# A nanobody against Ruegeria elongation factor P

Target, elongation factor P from Ruegeria (possibly a single domain): MLLQRLSLIAVSTLAPLASHATSALEVDEFTVNCVSELDGSTVTLARTAGTDKGHITTPTIEGEADIYPAGESMTYVLIKDETVVTFVMNYESLKYNMMVKSTTQTHDRGTCTQS

Starting nanobody (numbered sequentially along the chain): QVQLQESGGGLVQAGGSLRLSCAASGNILFGAAMGWYRQAPGKEREFVASIFWTGTTFYADSVKGRFTISRDNAKNTVYLQMNSLKPEDTAVYYCAVDNLDVDDDSDDYVYWGQGTQVTVSS

In silico complex, binder last:
Amino acid sequence: MLLQRLSLIAVSTLAPLASHATSALEVDEFTVNCVSELDGSTVTLARTAGTDKGHITTPTIEGEADIYPAGESMTYVLIKDETVVTFVMNYESLKYNMMVKSTTQTHDRGTCTQS
Amino acid sequence: QVQLQESGGGLVQAGGSLRLSCAASGNILFGAAMGWYRQAPGKEREFVASIFWTGTTFYADSVKGRFTISRDNAKNTVYLQMNSLKPEDTAVYYCAVDNLDVDDDSDDYVYWGQGTQVTVSS
């Protein structure tokens, strides 16, 4: 087994892959894809395993979200660029409601599927 | 449902202060935001401030640094401390709860109070 060579160079090249492993560790254990019943647009949610953090992607804004489970529901809150997105999903029915608050306030709703 | 009662409005001179309160009764759903909107005569209702149950706050640019929103989750009550009041702050102030109940068939997502008049004289 020539791979047992304790080369400093091999260890050094693995350190950048550890940075990619950190990114792979941020790959969601749990991904949800949602479709608006109002206009057919999509919202994608991801949750990092073992954390209160996730990612929400809407047609107009995306970013890191705080996650708040409560009862049968899961709430994602994204705050970015003077905009608040609140997304609530019931994880038994897979229905969602979403509010986007900026200078105006809009609502969306629809149904999700887990990938 | 949710019922909202505002209090604390009144007449005040420019530069003065008022503190609004809004008591909510009924079932405030998880994830709901509570907040304040205002409407001057002949204008559309506009956002003033909101607070999430986590304590996160959001303010209209016109009130940042002058108004402070807070909430008491145990009492289902939200407060708006208004300092350095200006004549342009004159409006009816409405308490609101944004209810994102995914299992409710209602078409209404936001519950409104009856409003409290704030008048700021020059």

All structures and binding outcomes here come from computation, and none was measured.

## The CDR3 and CDR2 loops

The first variant carried L100Q in the binder's CDR3. The starting design, which served as the parent, could not be placed reliably on the target, so L100 had no known partners. With this change, predicted binding was essentially untouched, and the parent stayed. Q100 was modelled against target M99, with hydrogen bonds to the backbone of target T86 and M99, but these brought no evident advantage.

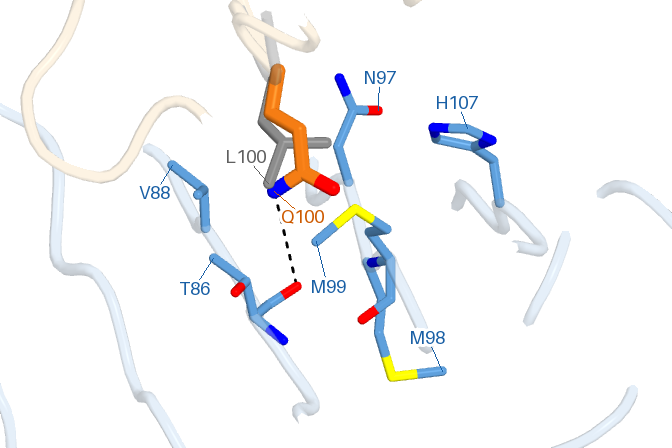
L100Q near target T86, V88 and M99, with the old side chain in gray, the new one in orange and target residues in blue. These views use one predicted model apiece and draw its polar contacts as dashes; the text goes by what most predictions agree on, which may be fewer bonds.

The next variant combined F52N and T54D in CDR2 with V102T and S106T in CDR3, again at positions without established contacts. Swapping these in gave a weaker predicted binder, which was dropped and still had no dependable pose. The set made the loops more polar, possibly removing surface useful for packing, but no single change could be blamed.

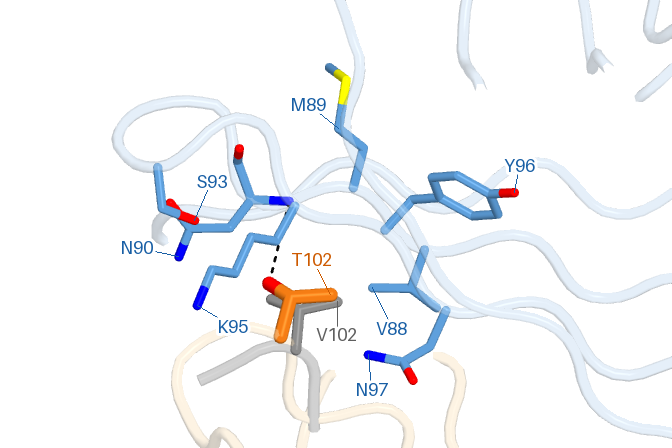
V102T with target V88, N90, K95 and Y96.

F52W and W53R in CDR2 were then tried with L100G and V102I in CDR3, on the same unplaced parent. This variant was predicted to lose affinity and was set aside. No convincing pose emerged, leaving no contacts to explain the loss.

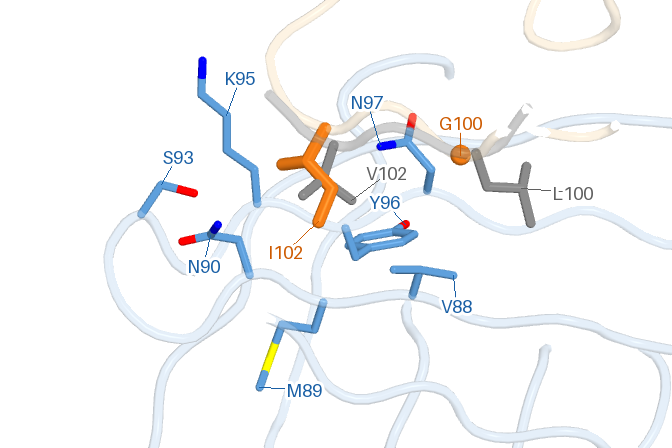
V102I and L100G with target V88, N90, Y96 and N97.

V102P changed only the CDR3 valine, whose partners were still unknown. Upon this change, the complex was predicted to form far more readily, and the variant became the parent. It had a well-defined pose, with P102 resting on target strand residues V88, N90, K95 and Y96. Proline restricts the backbone and offers a compact nonpolar ring, so it may have both shaped the loop and fitted this patch.

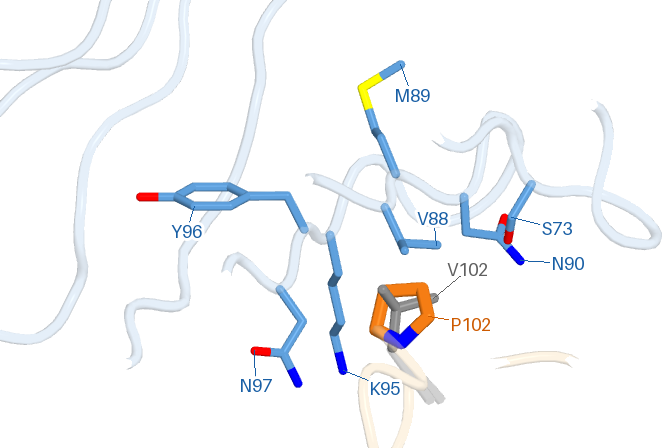
V102P with target V88, N90, K95 and Y96.

## The CDR2 side of the interface

F58K replaced a CDR2 phenylalanine that lay against target E82 and V84. With lysine there, binding was predicted to be compromised, so F58 stayed. K58 hydrogen-bonded to the backbone of target S102, and binder D98 gained a salt bridge to target K101, but framework residue F47 lost its packing on K101. The new polar contacts apparently did not repay the lost aromatic packing, since exposed polar groups already have good partners in water.

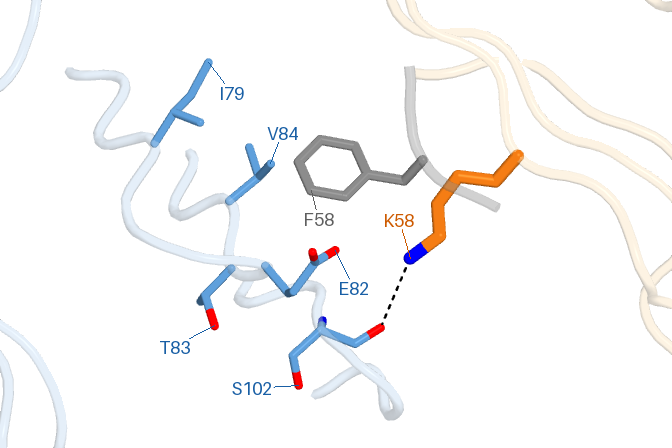
F58K with target E82, V84 and S102.

W53G removed the CDR2 tryptophan side chain that leaned on target Y68. Swapping in glycine left a design predicted to bind much like the parent, which was retained. G53 made no persistent contact, suggesting that the Y68 contact alone contributed little in this parent.

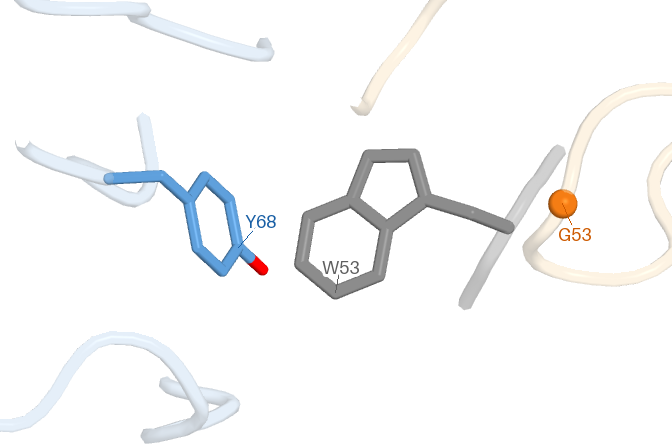
W53G beside target Y68.

## CDR3 against the target strands

L100E altered the CDR3 leucine that now sat on target T86, V88 and M99. The variant was predicted to lose a great deal of affinity and was rejected. The defined pose disappeared too. Pressing a carboxylate onto this largely nonpolar patch would strip it of water without supplying a countercharge. Uncharged glutamine had been tolerated here, although in a parent with no settled pose to lose.

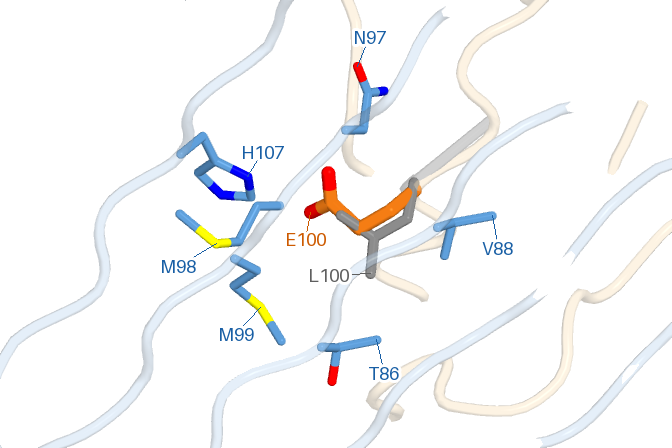
L100E with target T86, V88 and M99.

P102A took away the ring that contacted target V88, N90, K95 and Y96. Upon this change, the complex was predicted to form far less readily, and proline was kept. Like the original valine, alanine yielded no reliable pose. Simply being small and nonpolar therefore seemed insufficient, pointing to proline's shape or backbone restraint.

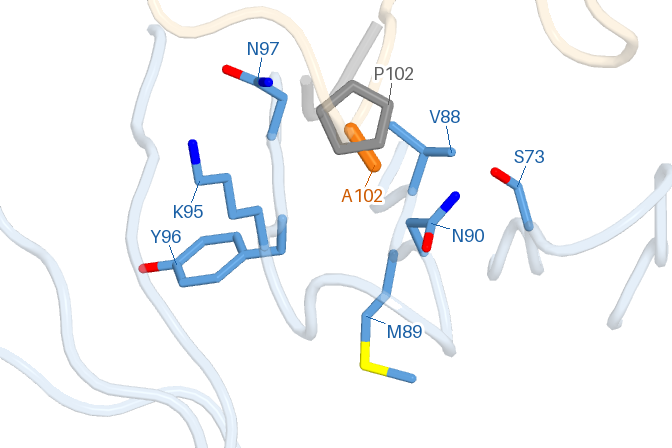
P102A with target V88, N90, K95 and Y96.

A32S in CDR1 came together with D98I, L100H and S106Q in CDR3. In the parent, A32 grazed target T86, D98 lay on M99, L100 covered T86, V88 and M99, and the S106 backbone hydrogen-bonded to R109. With all four changes, predicted binding was severely compromised, and the set was discarded. The variant could no longer be placed with confidence. Losing the leucine was a plausible contributor given L100E, but the effects could not be separated.

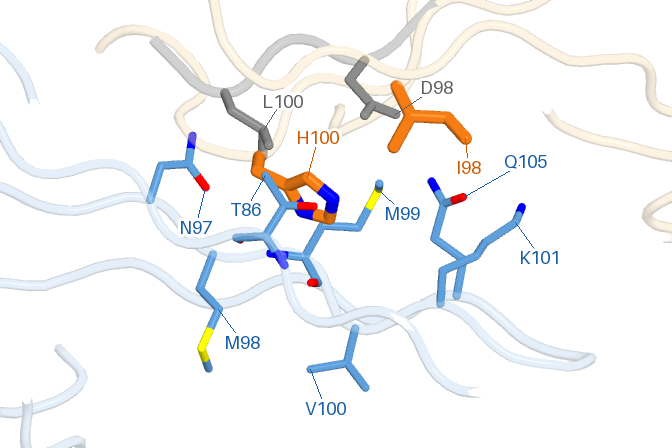
L100H and D98I, with the variant laid onto the parent's pose, near target T86, N97, M99 and Q105.

## CDR1, CDR2 and the flanks of the site

T54V exchanged a hydroxyl for a methyl group on a CDR2 residue that only brushed target Y68. Swapping in valine produced a stronger predicted binder, which became the parent. V54 lightly touched target Y68, V77 and I79, while binder F30, A32 and F52 gained packing on target S73, T86 and M99, respectively. Valine probably suited its hydrophobic neighbours better, though with such light contact, some benefit may have come from the loops settling together.

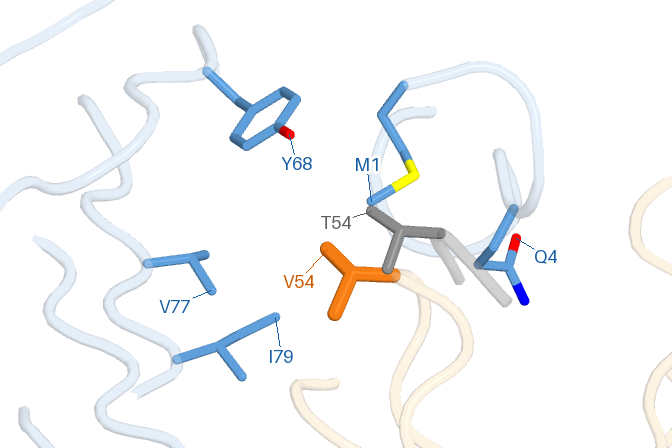
T54V with target Y68, V77 and I79.

A33L enlarged a CDR1 residue that had no lasting contact with the target. This variant was predicted to lose affinity and was not kept. L33 reached target M99, and binder D98 gained a hydrogen bond to H107. However, binder F30 left target S73 and V88 for Y68 and a backbone hydrogen bond to T75, while binder A32 came off T86. The extra bulk seemed to displace CDR1, costing more than the new contacts returned.

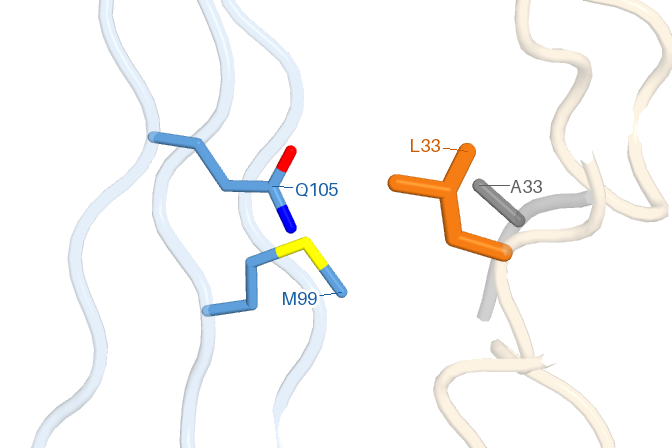
A33L with target M99 and Q105.

The next variant combined I28R and F30I in CDR1, F52M in CDR2 and Y109W in CDR3. I28 had no regular partner, F30 touched target S73 and V88, and F52 rested on V84, M99 and K101. Binder Y109 packed against target H107 and R109 and hydrogen-bonded to the latter. Upon these changes, the complex was predicted to form more readily, and all four passed into the new parent.

R28 still had no steady partner, I30 kept target V88, and M52 preserved the phenylalanine's contacts. W109 gave up the hydrogen bond but spread across target L38, H107, D108 and R109. Elsewhere, binder A33 met target M99, W53 reached T75 and D98 hydrogen-bonded to H107, while binder A32 and D103 lost packing on T86 and N90. The broader tryptophan ring may have helped, but no variant isolated it.

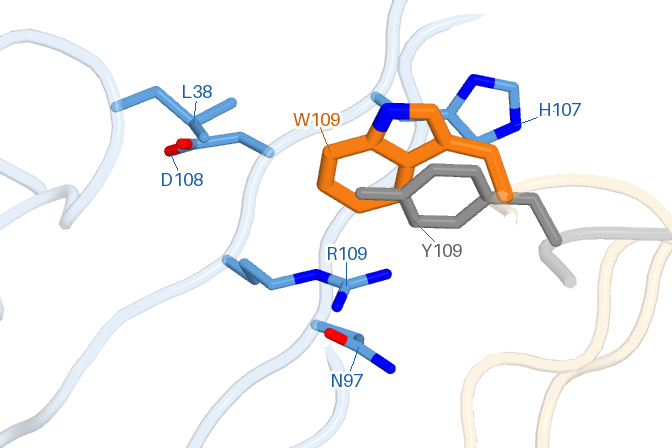
Y109W with target L38, H107, D108 and R109.

W53G was tried again, with the tryptophan now spanning target Y68, T75 and V77. In this parent, predicted binding was badly compromised, so W53 stayed. G53 again had no stable contact. Binder I30 slid from target V88 to A70, and binder A33 and M52 both left M99, despite a new salt bridge from D98 to target K101 and a backbone hydrogen bond from D105 to target R109. The tryptophan had apparently become a support for the surrounding loops, showing how a change tolerated in one parent can be costly in another.

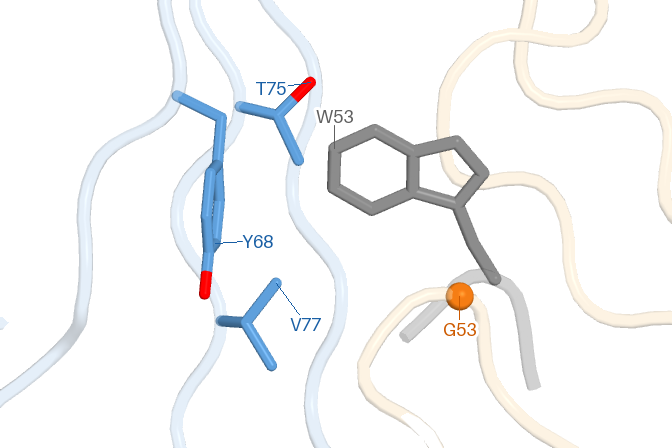
W53G with target Y68, T75 and V77.

## Along the length of CDR3

D107G removed a CDR3 aspartate that made only glancing contact with target R109. Swapping in glycine gave a much weaker predicted binder, and the parent stood. G107 still grazed R109, so the local contacts did not explain the loss. Farther away, binder I30 moved from target V88 to A70, and A33 and M52 lost target M99, while binder N99 gained a backbone hydrogen bond to N97 and D103 packed on N90. Glycine may have loosened CDR3 and shifted the whole pose.

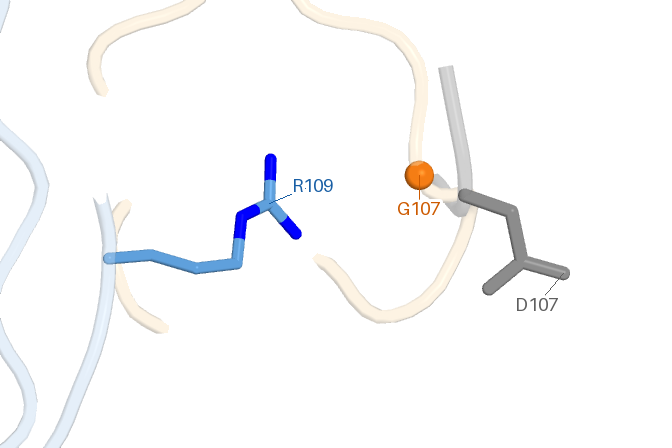
D107G beside target R109.

I30T in CDR1 and V54P in CDR2 were combined with L100F and P102Y in CDR3. In the parent, I30 touched target V88, V54 touched Y68 and V77, L100 covered T86, V88, N97 and M99, and P102 sat among V88, M89, N90, K95 and Y96. The variant was predicted to lose much of its affinity and was rejected.

F100 added target M98 to its contacts, and Y102 added S73 plus hydrogen bonds to E72 and N90. Binder D98 also paired with target K101, and the N99 backbone bonded to N97. However, T30 shifted to target A70, P54 kept only V77, A33 and M52 lost M99, and W53 lost T75. Binder D105 also approached the like-charged target E37. The larger CDR3 rings may have pushed the other loops out of position, though the blame could not be assigned to any one change.

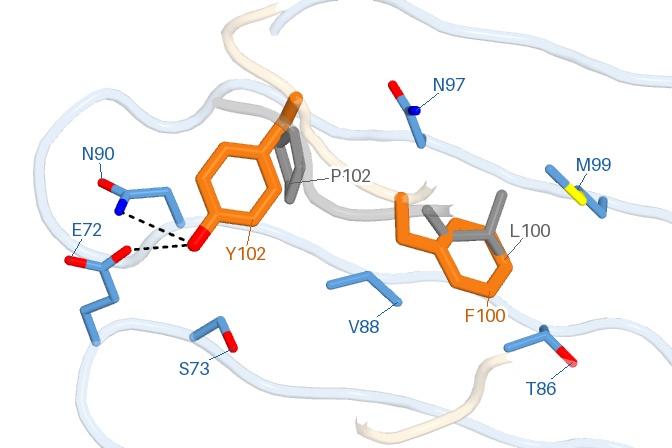
P102Y and L100F with target E72, T86, V88, N90 and M99.

S106A removed the hydroxyl from a CDR3 serine whose backbone hydrogen-bonded to target R109. Upon this change, the complex was predicted to form about as readily, and the parent was retained. A106 only skimmed R109, while binder L100 gained a backbone hydrogen bond to target N97. The hydroxyl seemed dispensable, and the new bond may have offset the lost one.

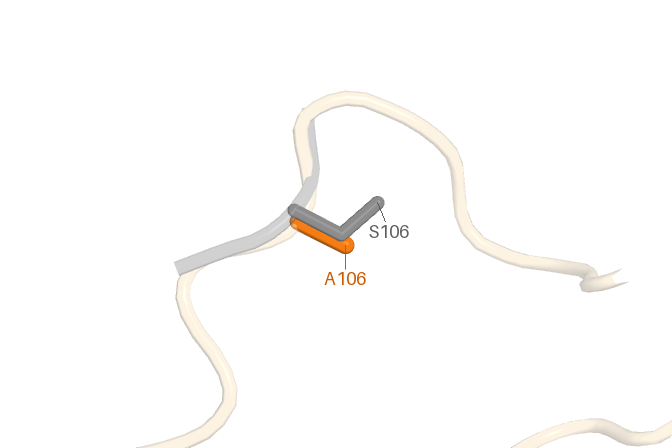
S106A, with no target residue close enough to be drawn.

## What the target wants from a binder

The best design carried I28R, F30I, F52M, T54V, V102P and Y109W. It had a confidently modelled interface and was predicted to bind far better than the start.

Its sequence: QVQLQESGGGLVQAGGSLRLSCAASGNRLIGAAMGWYRQAPGKEREFVASIMWVGTTFYADSVKGRFTISRDNAKNTVYLQMNSLKPEDTAVYYCAVDNLDPDDDSDDWVYWGQGTQVTVSS

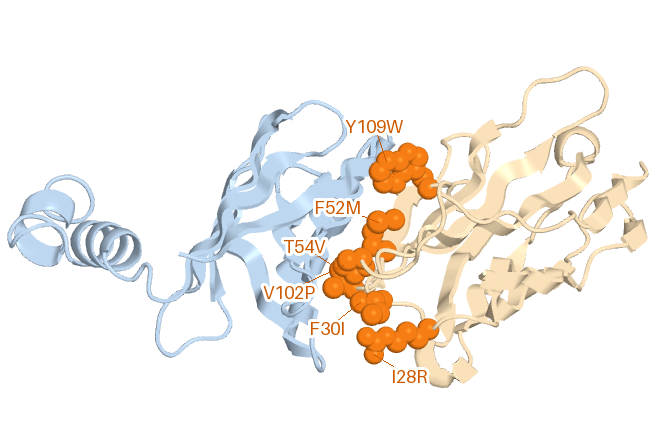
The whole final complex, with the target in pale blue, the binder in pale orange and side chains that differ from the start as orange spheres.

The predictions favored a largely nonpolar surface laid across the target's strands. The clearest preferences were in CDR3, with proline at binder position 102 against target V88, M89, N90, K95 and Y96, and leucine at 100 over target T86, V88, N97 and M99. In CDR2, they favored tryptophan at 53 and valine at 54 by target Y68 and V77, and phenylalanine at 58 by target V84 and K101. A small A33 and an aspartate at 107 were also preferred, probably because they preserved loop placement.

Binder I30, M52 and W109 supplied further packing, but were supported only as a group, along with R28. Binder D98 hydrogen-bonded to target Q105 and H107, and D103 to target N90 and S93, though neither was tested alone. Position 106 accepted serine or alanine.

The predictions argued against negative charge at binder position 100, lysine at 58, bulk at 33, loss of proline at 102, and glycine at 107 or at a well-packed 53. Added hydrogen bonds or salt bridges did not rescue variants that disturbed the packing around target V84, V88 and M99.